The target was a YegP family protein from Planctomycetaceae.

Target sequence: MPAKFVLKKIKNGEVKFNLHAANGEIILSSESYKQKSSAKRGIASVQKNCENDSRYDRRENRSKKPYFVLRAANSKIIGQSEYYSTPAMMEKGIKAVMKAGSTTAVEDLT

Starting nanobody binder, numbered sequentially along the chain: EVQLVESGGGLVQAGGSLRLSCVASGITLSTYYGAWYRQPPGNERDWVATIYSGGTYYADSVKGRFTVSRDNAKNTLYLQMNSLEPEDTATYYCWDGSYRIWGQGTLVTVSS

In silico complex, binder last:
């Protein structure tokens, strides 16, 4: 199956998106938005920024698990990865978002 | 002034070896999280190797040829590069995981 963005409504009625790789795994998730139009602008921002390594900010959570966020040119965070067990897996995740993030496929489940 | 300074780059023939060094000034390098990246001419920056919590990790293209290490007493991160290929030509950058900062880079040119 092709890579795609999935829009969905969460319990509080807000909307978020996930980027799914071709294998179906979620490789990037947004924060929640009050309006679907804002989530769609977030998707467009991922598409614009995903191929630029300088937009990826490599971090660790409190448990010392690597993860990354993707930033727009103005430094605003537009998506976050899962937590990885190793830096190598995180770097593979970054490459997966770089490859998949420009997809125009969007599934609206809201 | 806080900065990371890479050195050890240069021109080398294919099959040769180089050792890159990354020395921090104004800070102490992370004792557990350091990495090397490279930017080939005209391309985006690629991950090369990471030293993390005592383990080492490598991109597939460099496994078995490159070794990342650290000397805490010298506050220095190293990248030993063996069996160099023209495809390894790039500017090499070190990155420190505690401060999340980049060095200025050192150019490696591998001639055939």
């Amino acid at each position: 199956m092709p890579a795609k963005f999935v829009l969905k409504k969460i319990k509080n009625g807000e909307v978020k998106f996930n980027l799914h790789a071709a294998n179906g795994e979620i490789i990037l998730s947004s924060e929640s938005y009050k309006q679907k139009s804002s989530a769609k602008r977030g998707i467009a921002s991922v598409q614009k920024n995903c191929e630029n390594d300088s937009r990826y900010d490599r971090r660790e959570n409190r448990s010392k698990k690597p993860y990354f966020v993707l930033r727009a040119a103005n430094s605003k965070i537009i998506g976050q990865s899962e937590y990885y067990s190793t830096p190598a897996m995180m770097e593979k995740g970054i490459k997966a978002v770089m490859k998949a993030g420009s997809t125009t496929a969007v599934e609206d489940l809201t | 002034e806080v900065q990371l300074v890479e050195s050890g780059g240069g021109l080398v023939q294919a099959g040769g070896s180089l050792r890159l060094s990354c020395v921090a000034s104004g800070i102490t390098l992370s004792t557990y999280y350091g990495a090397w990246y490279r930017q080939p001419p005209g391309n985006e920056r690629d991950w090369v190797a990471t030293i993390y919590s005592g383990g080492t990790y490598y991109a597939d293209s460099v496994k078995g040829r490159f070794t990342v290490s650290r000397d805490n007493a010298k506050n220095t991160l190293y990248l030993q590069m063996n069996s160099l290929e023209p495809e390894d030509t790039a500017t090499y950058y070190c990155w420190d995981g505690s401060y999340r900062i980049w060095g200025q880079g050192t150019l490696v040119t591998v001639s055939s």

All structures and outcomes here were computed, and none was measured.

## Variant 1: Y52W

Y52W, in the binder's CDR2, made predicted affinity much lower. The tyrosine had hydrogen-bonded to target E60 and the backbone of K64, while resting against E60, P66 and P87. With tryptophan, the binder could not be placed reliably. The larger ring, which lacks a hydroxyl, may have fitted poorly in these surroundings.

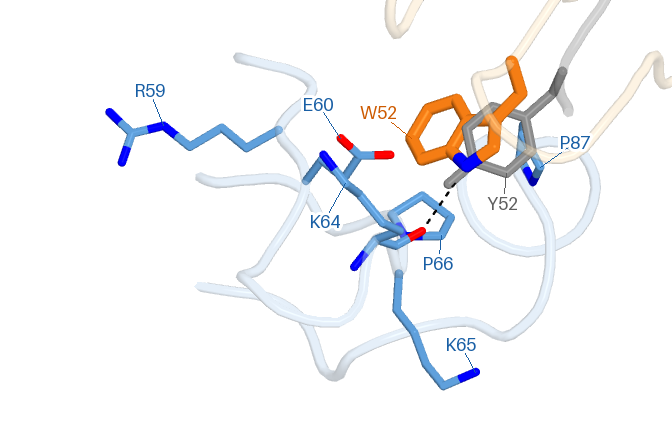
Y52W is shown near target E60, K64, P66 and P87, with the old side chain gray, the new one orange and target residues blue. Dashes in these pictures mark polar contacts in a single prediction; some don't hold up in repeat predictions, and the text doesn't count them.

## Variant 2: Y32N/W95A

Y32N/W95A ranked far below the starting design. In CDR1, Y32 had hydrogen-bonded to target E60 and K64; in CDR3, W95 had lain against target R58. Both rings gave way to small side chains, and no dependable complex emerged. Either loss could have been responsible.

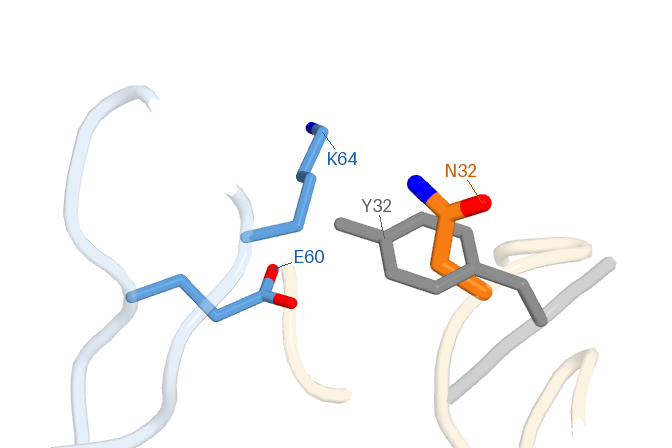
Y32N is shown near target E60 and K64, with the variant laid onto the earlier pose.

## Variant 3: Y33N/Y52R

Predicted affinity decreased with Y33N/Y52R. In CDR1, N33 replaced a ring contact with a hydrogen bond to target E60. Binder R52 formed a salt bridge to E60 and still reached the K64 backbone and P87, but lost P66. Elsewhere, binder Y32 let go of E60, and R45 no longer nestled against target D53. The new polar bonds apparently did not repay these losses.

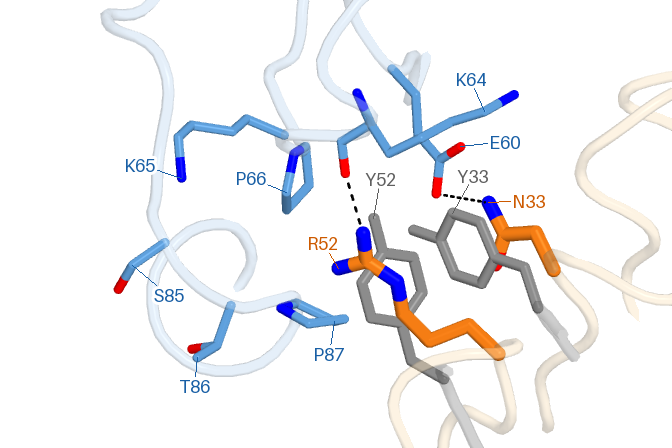
Y33N/Y52R is shown with target E60, K64, P66 and P87.

## Variant 4: Y52R

Y52R alone ranked much lower than the start. The tyrosine's bonds and proline contacts gave way to an uncertain binding arrangement. Although arginine complements target E60 in charge, it may be a poor substitute for a ring beside prolines. Comparison with the previous variant suggested that Y33N had softened the damage.

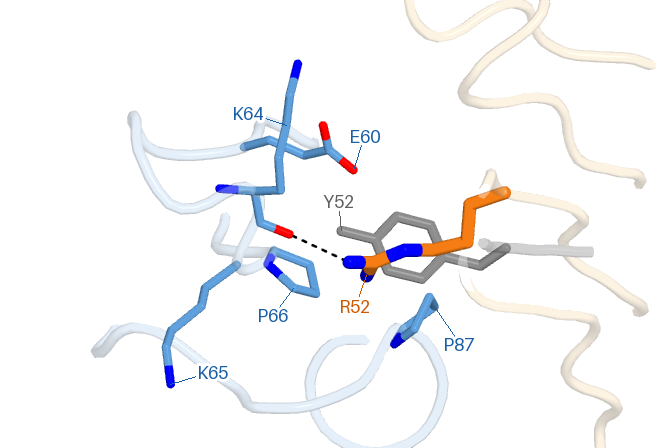
Y52R is shown near target E60, K64, P66 and P87.

## Variant 5: T31S

With T31S, in CDR1, predicted affinity increased, and this became the running best. Neither threonine nor serine touched the target consistently. Binder Y33 gained contact with target P87, while Y52 stopped leaning on E60 but kept its hydrogen bond. A small loop adjustment was possible, though the contacts offered no direct explanation.

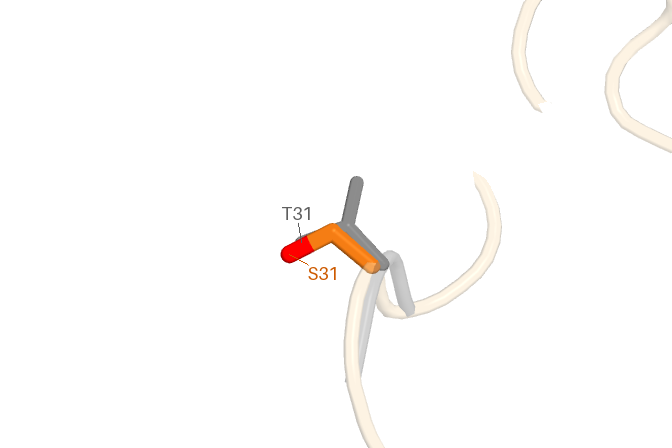
T31S is shown with no target residue close enough to draw.

## Variant 6: Y52W

Y52W, now added to T31S, sharply decreased predicted affinity. Tyrosine had still linked target E60, the K64 backbone and both prolines, whereas tryptophan again left the binder's position unresolved. Serine at binder position 31 was evidently not enough to accommodate the larger ring.

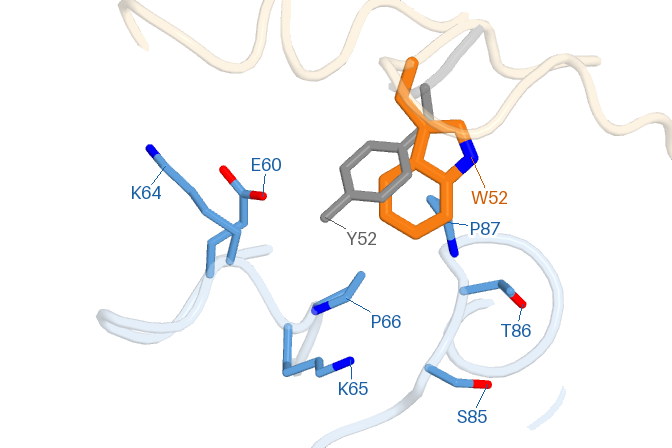
Y52W is shown near target E60, K64, P66 and P87, overlaid on the earlier pose.

## Variant 7: Y32Q/R100W

Y32Q/R100W ranked far lower than the running best. It removed both the tyrosine bonded to target E60 and K64 and the CDR3 arginine that formed a salt bridge with target D57. Neither replacement carries a charge, and no trustworthy complex was predicted. The two effects could not be separated.

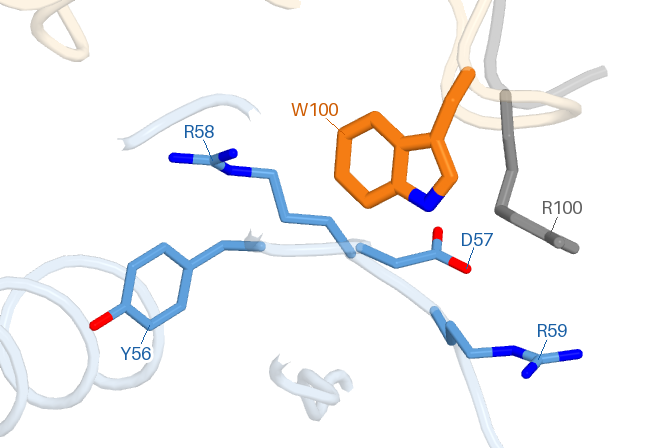
R100W is shown near target D57, R58 and R59, overlaid on the earlier pose.

## Variant 8: Y32M

Predicted affinity was lower with Y32M. Methionine made no lasting target contact, giving up the tyrosine's hydrogen bonds to E60 and K64. Binder Y52 settled back against E60, apparently without compensating. This charged patch seemed to need a polar partner.

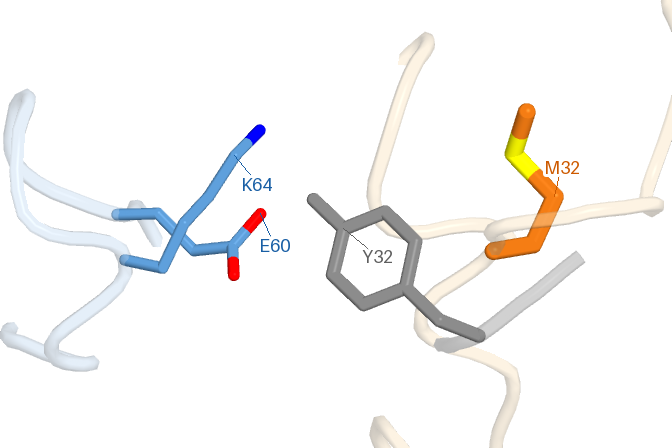
Y32M is shown beside target E60 and K64.

## Variant 9: R100N

R100N brought a large decrease in predicted affinity. The arginine had paired with target D57 despite the nearby positive charge of R59. With short, neutral asparagine, the binder found no convincing placement. The salt bridge was probably worth more than any relief from repulsion.

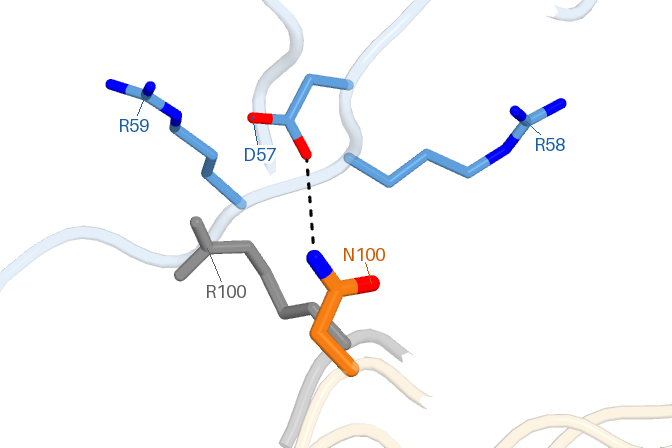
R100N is shown near target D57, R58 and R59.

## Variant 10: Y52Q/Y57R

The CDR2 pair Y52Q/Y57R ranked much lower. Binder Y52 had covered target P66 and P87, while Y57 had rested on T86 and A88. Their flexible, polar replacements yielded no reliable complex, plausibly because this surface suits broad rings, though neither substitution could be blamed alone.

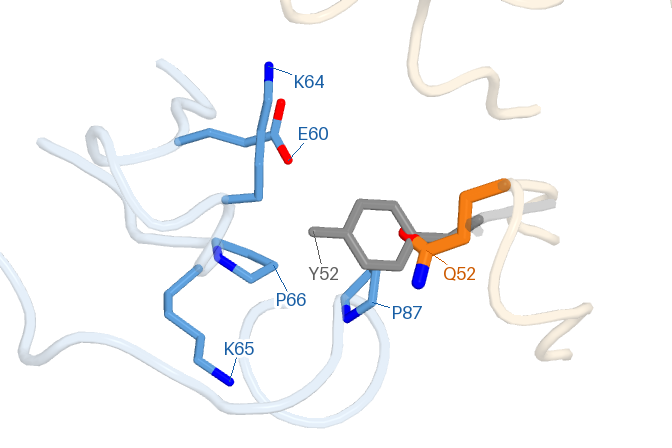
Y52Q is shown near target E60, K64, P66 and P87, overlaid on the earlier pose.

## Variant 11: Y33H/Y52L

For Y33H/Y52L, predicted affinity was far lower. Binder Y33 had lain against target E60 and P87, but histidine only grazed E60. L52 kept P87 while losing P66 and the hydrogen bonds to E60 and K64. Binder R45 and Y57 also loosened their contacts with target D53 and A88, respectively. Smaller side chains appeared to leave this region poorly covered.

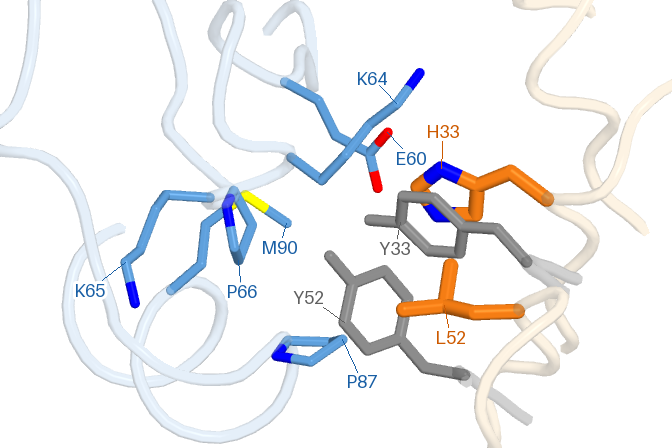
Y33H/Y52L is shown with target E60, K64, P66 and P87.

## Variant 12: Y52S

Predicted affinity decreased steeply with Y52S. Serine still hydrogen-bonded to target E60 but lost the K64 backbone and both prolines, and the binder shifted. Its Y33 met target R58, and its framework E44 and R45 bonded to target K95, but its Y32 lost E60 and K64. A hydroxyl without the ring seemed unable to hold the original arrangement.

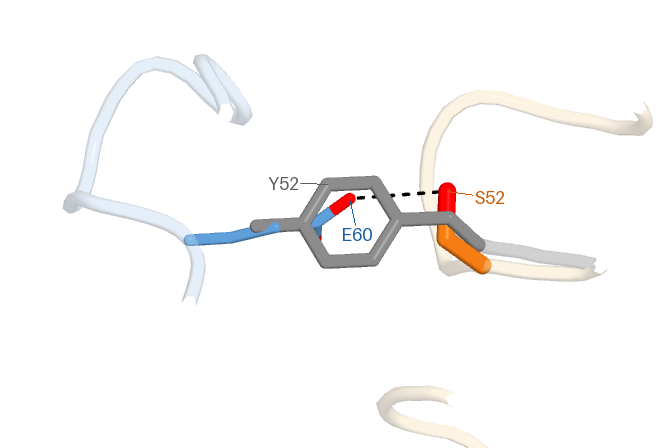
Y52S is shown near target E60, with the old binder laid onto the new pose.

## Variant 13: Y32R/Y52W

Y32R/Y52W ranked higher and became the running best, retaining T31S. Binder R32 replaced the tyrosine's hydrogen bonds with a salt bridge to target E60, and lay against K64 despite their like charges. W52 gave up the K64 backbone bond but kept a hydrogen bond to E60, covered P66 and P87, and reached T86.

Tryptophan had ranked far lower beside binder Y32, so its effect depended on its partner. Flexible arginine may have made room for it while securing E60. Y32R was never tried alone, leaving its independent value unknown.

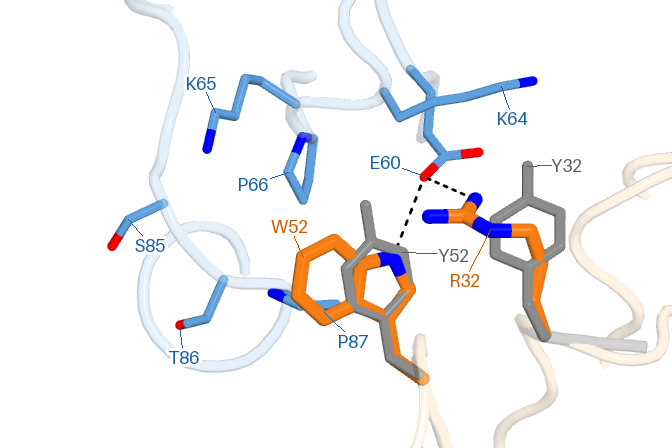
Y32R/Y52W is shown with target E60, K64, P66, T86 and P87.

## Variant 14: Y33L/R100K

Y33L/R100K left predicted affinity much lower. Binder Y33 had touched target E60 and P87, while R100 had paired with D57 and lain along R59. Leucine preserved hydrophobicity and lysine preserved charge, yet the complex became uncertain. The shape of the ring, the arginine's broad charged tip, or both may have mattered.

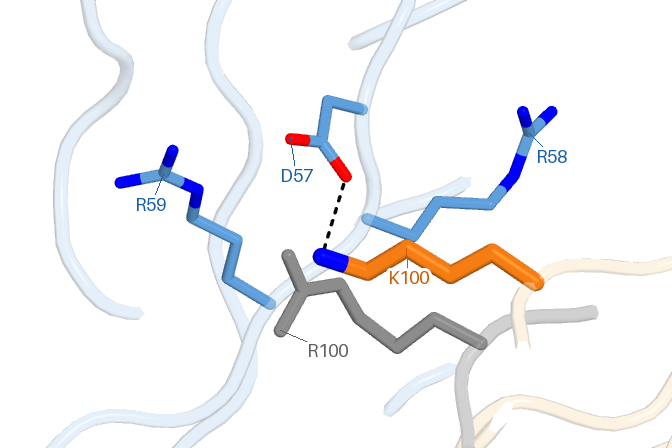
R100K is shown near target D57, R58 and R59.

## Variant 15: G55S/Y99H

Predicted affinity was higher with G55S/Y99H, and both substitutions were carried forward. Neither binder position, in CDR2 and CDR3 respectively, had persistent target contacts before or after. The contacts therefore did not explain the gain, and neither substitution could take sole credit.

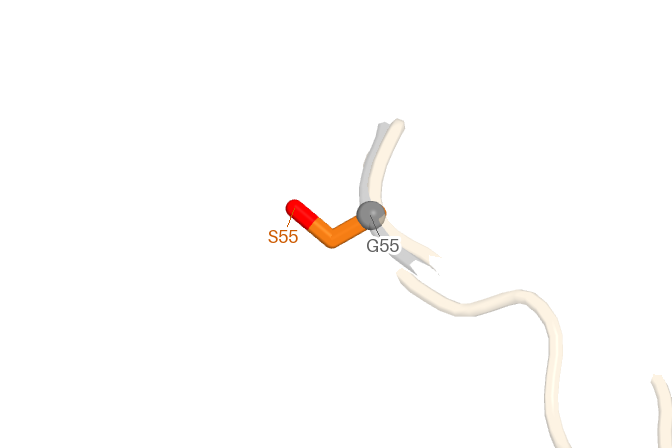
G55S is shown with no target residue near enough to draw.

## Variant 16: T50I/G54S

T50I/G54S, both in CDR2, left predicted affinity essentially unchanged and was not kept. Isoleucine touched target P87 as threonine had, and binder position 54 stayed out of steady contact. The extra hydrophobic bulk found no new partner.

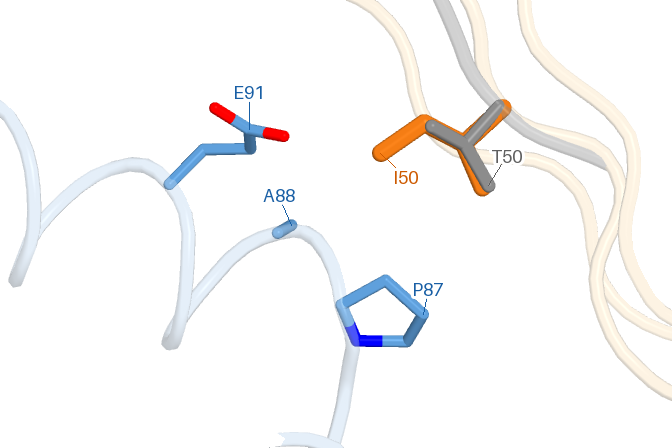
T50I is shown near target P87, A88 and E91.

## What the predictions favored

The overall best was variant 15, carrying T31S/Y32R/Y52W/G55S/Y99H, with far higher predicted affinity than the start and a confidently modelled interface.

Final sequence: EVQLVESGGGLVQAGGSLRLSCVASGITLSSRYGAWYRQPPGNERDWVATIWSGSTYYADSVKGRFTVSRDNAKNTLYLQMNSLEPEDTATYYCWDGSHRIWGQGTLVTVSS

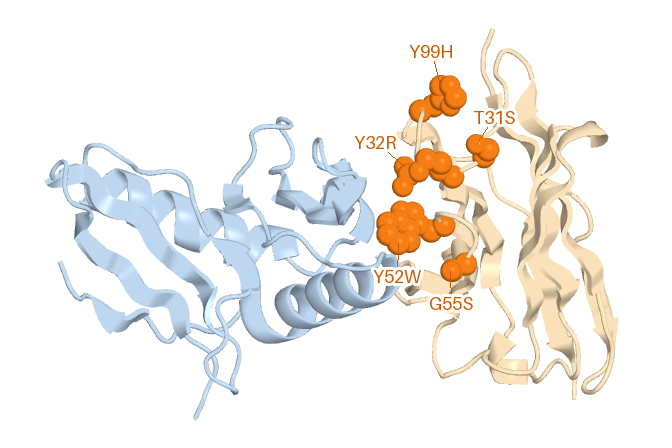
The final complex is shown with the target pale blue, the binder pale orange and side chains differing from the start as orange spheres.

Around target E60 and the P66, T86, P87 and A88 surface, the predictions favored arginine at binder position 32 together with tryptophan at 52, flanked by Y33 and Y57. At target D57, they favored binder R100. Binder position 50 appeared to accept threonine or isoleucine.

Binder W95 lay against target R58. The framework contributed too, though it was never varied: binder Y37 bonded to target R58 and E91, W47 covered A88 and E91, and R45 and D46 formed salt bridges with D53 and K95, respectively.

The predictions argued against small or nonaromatic residues at binder position 52, tryptophan there while Y32 remained, methionine at 32, and giving up R100. Overall, they favored broad rings over the target's prolines and arginines facing its E60 and D57.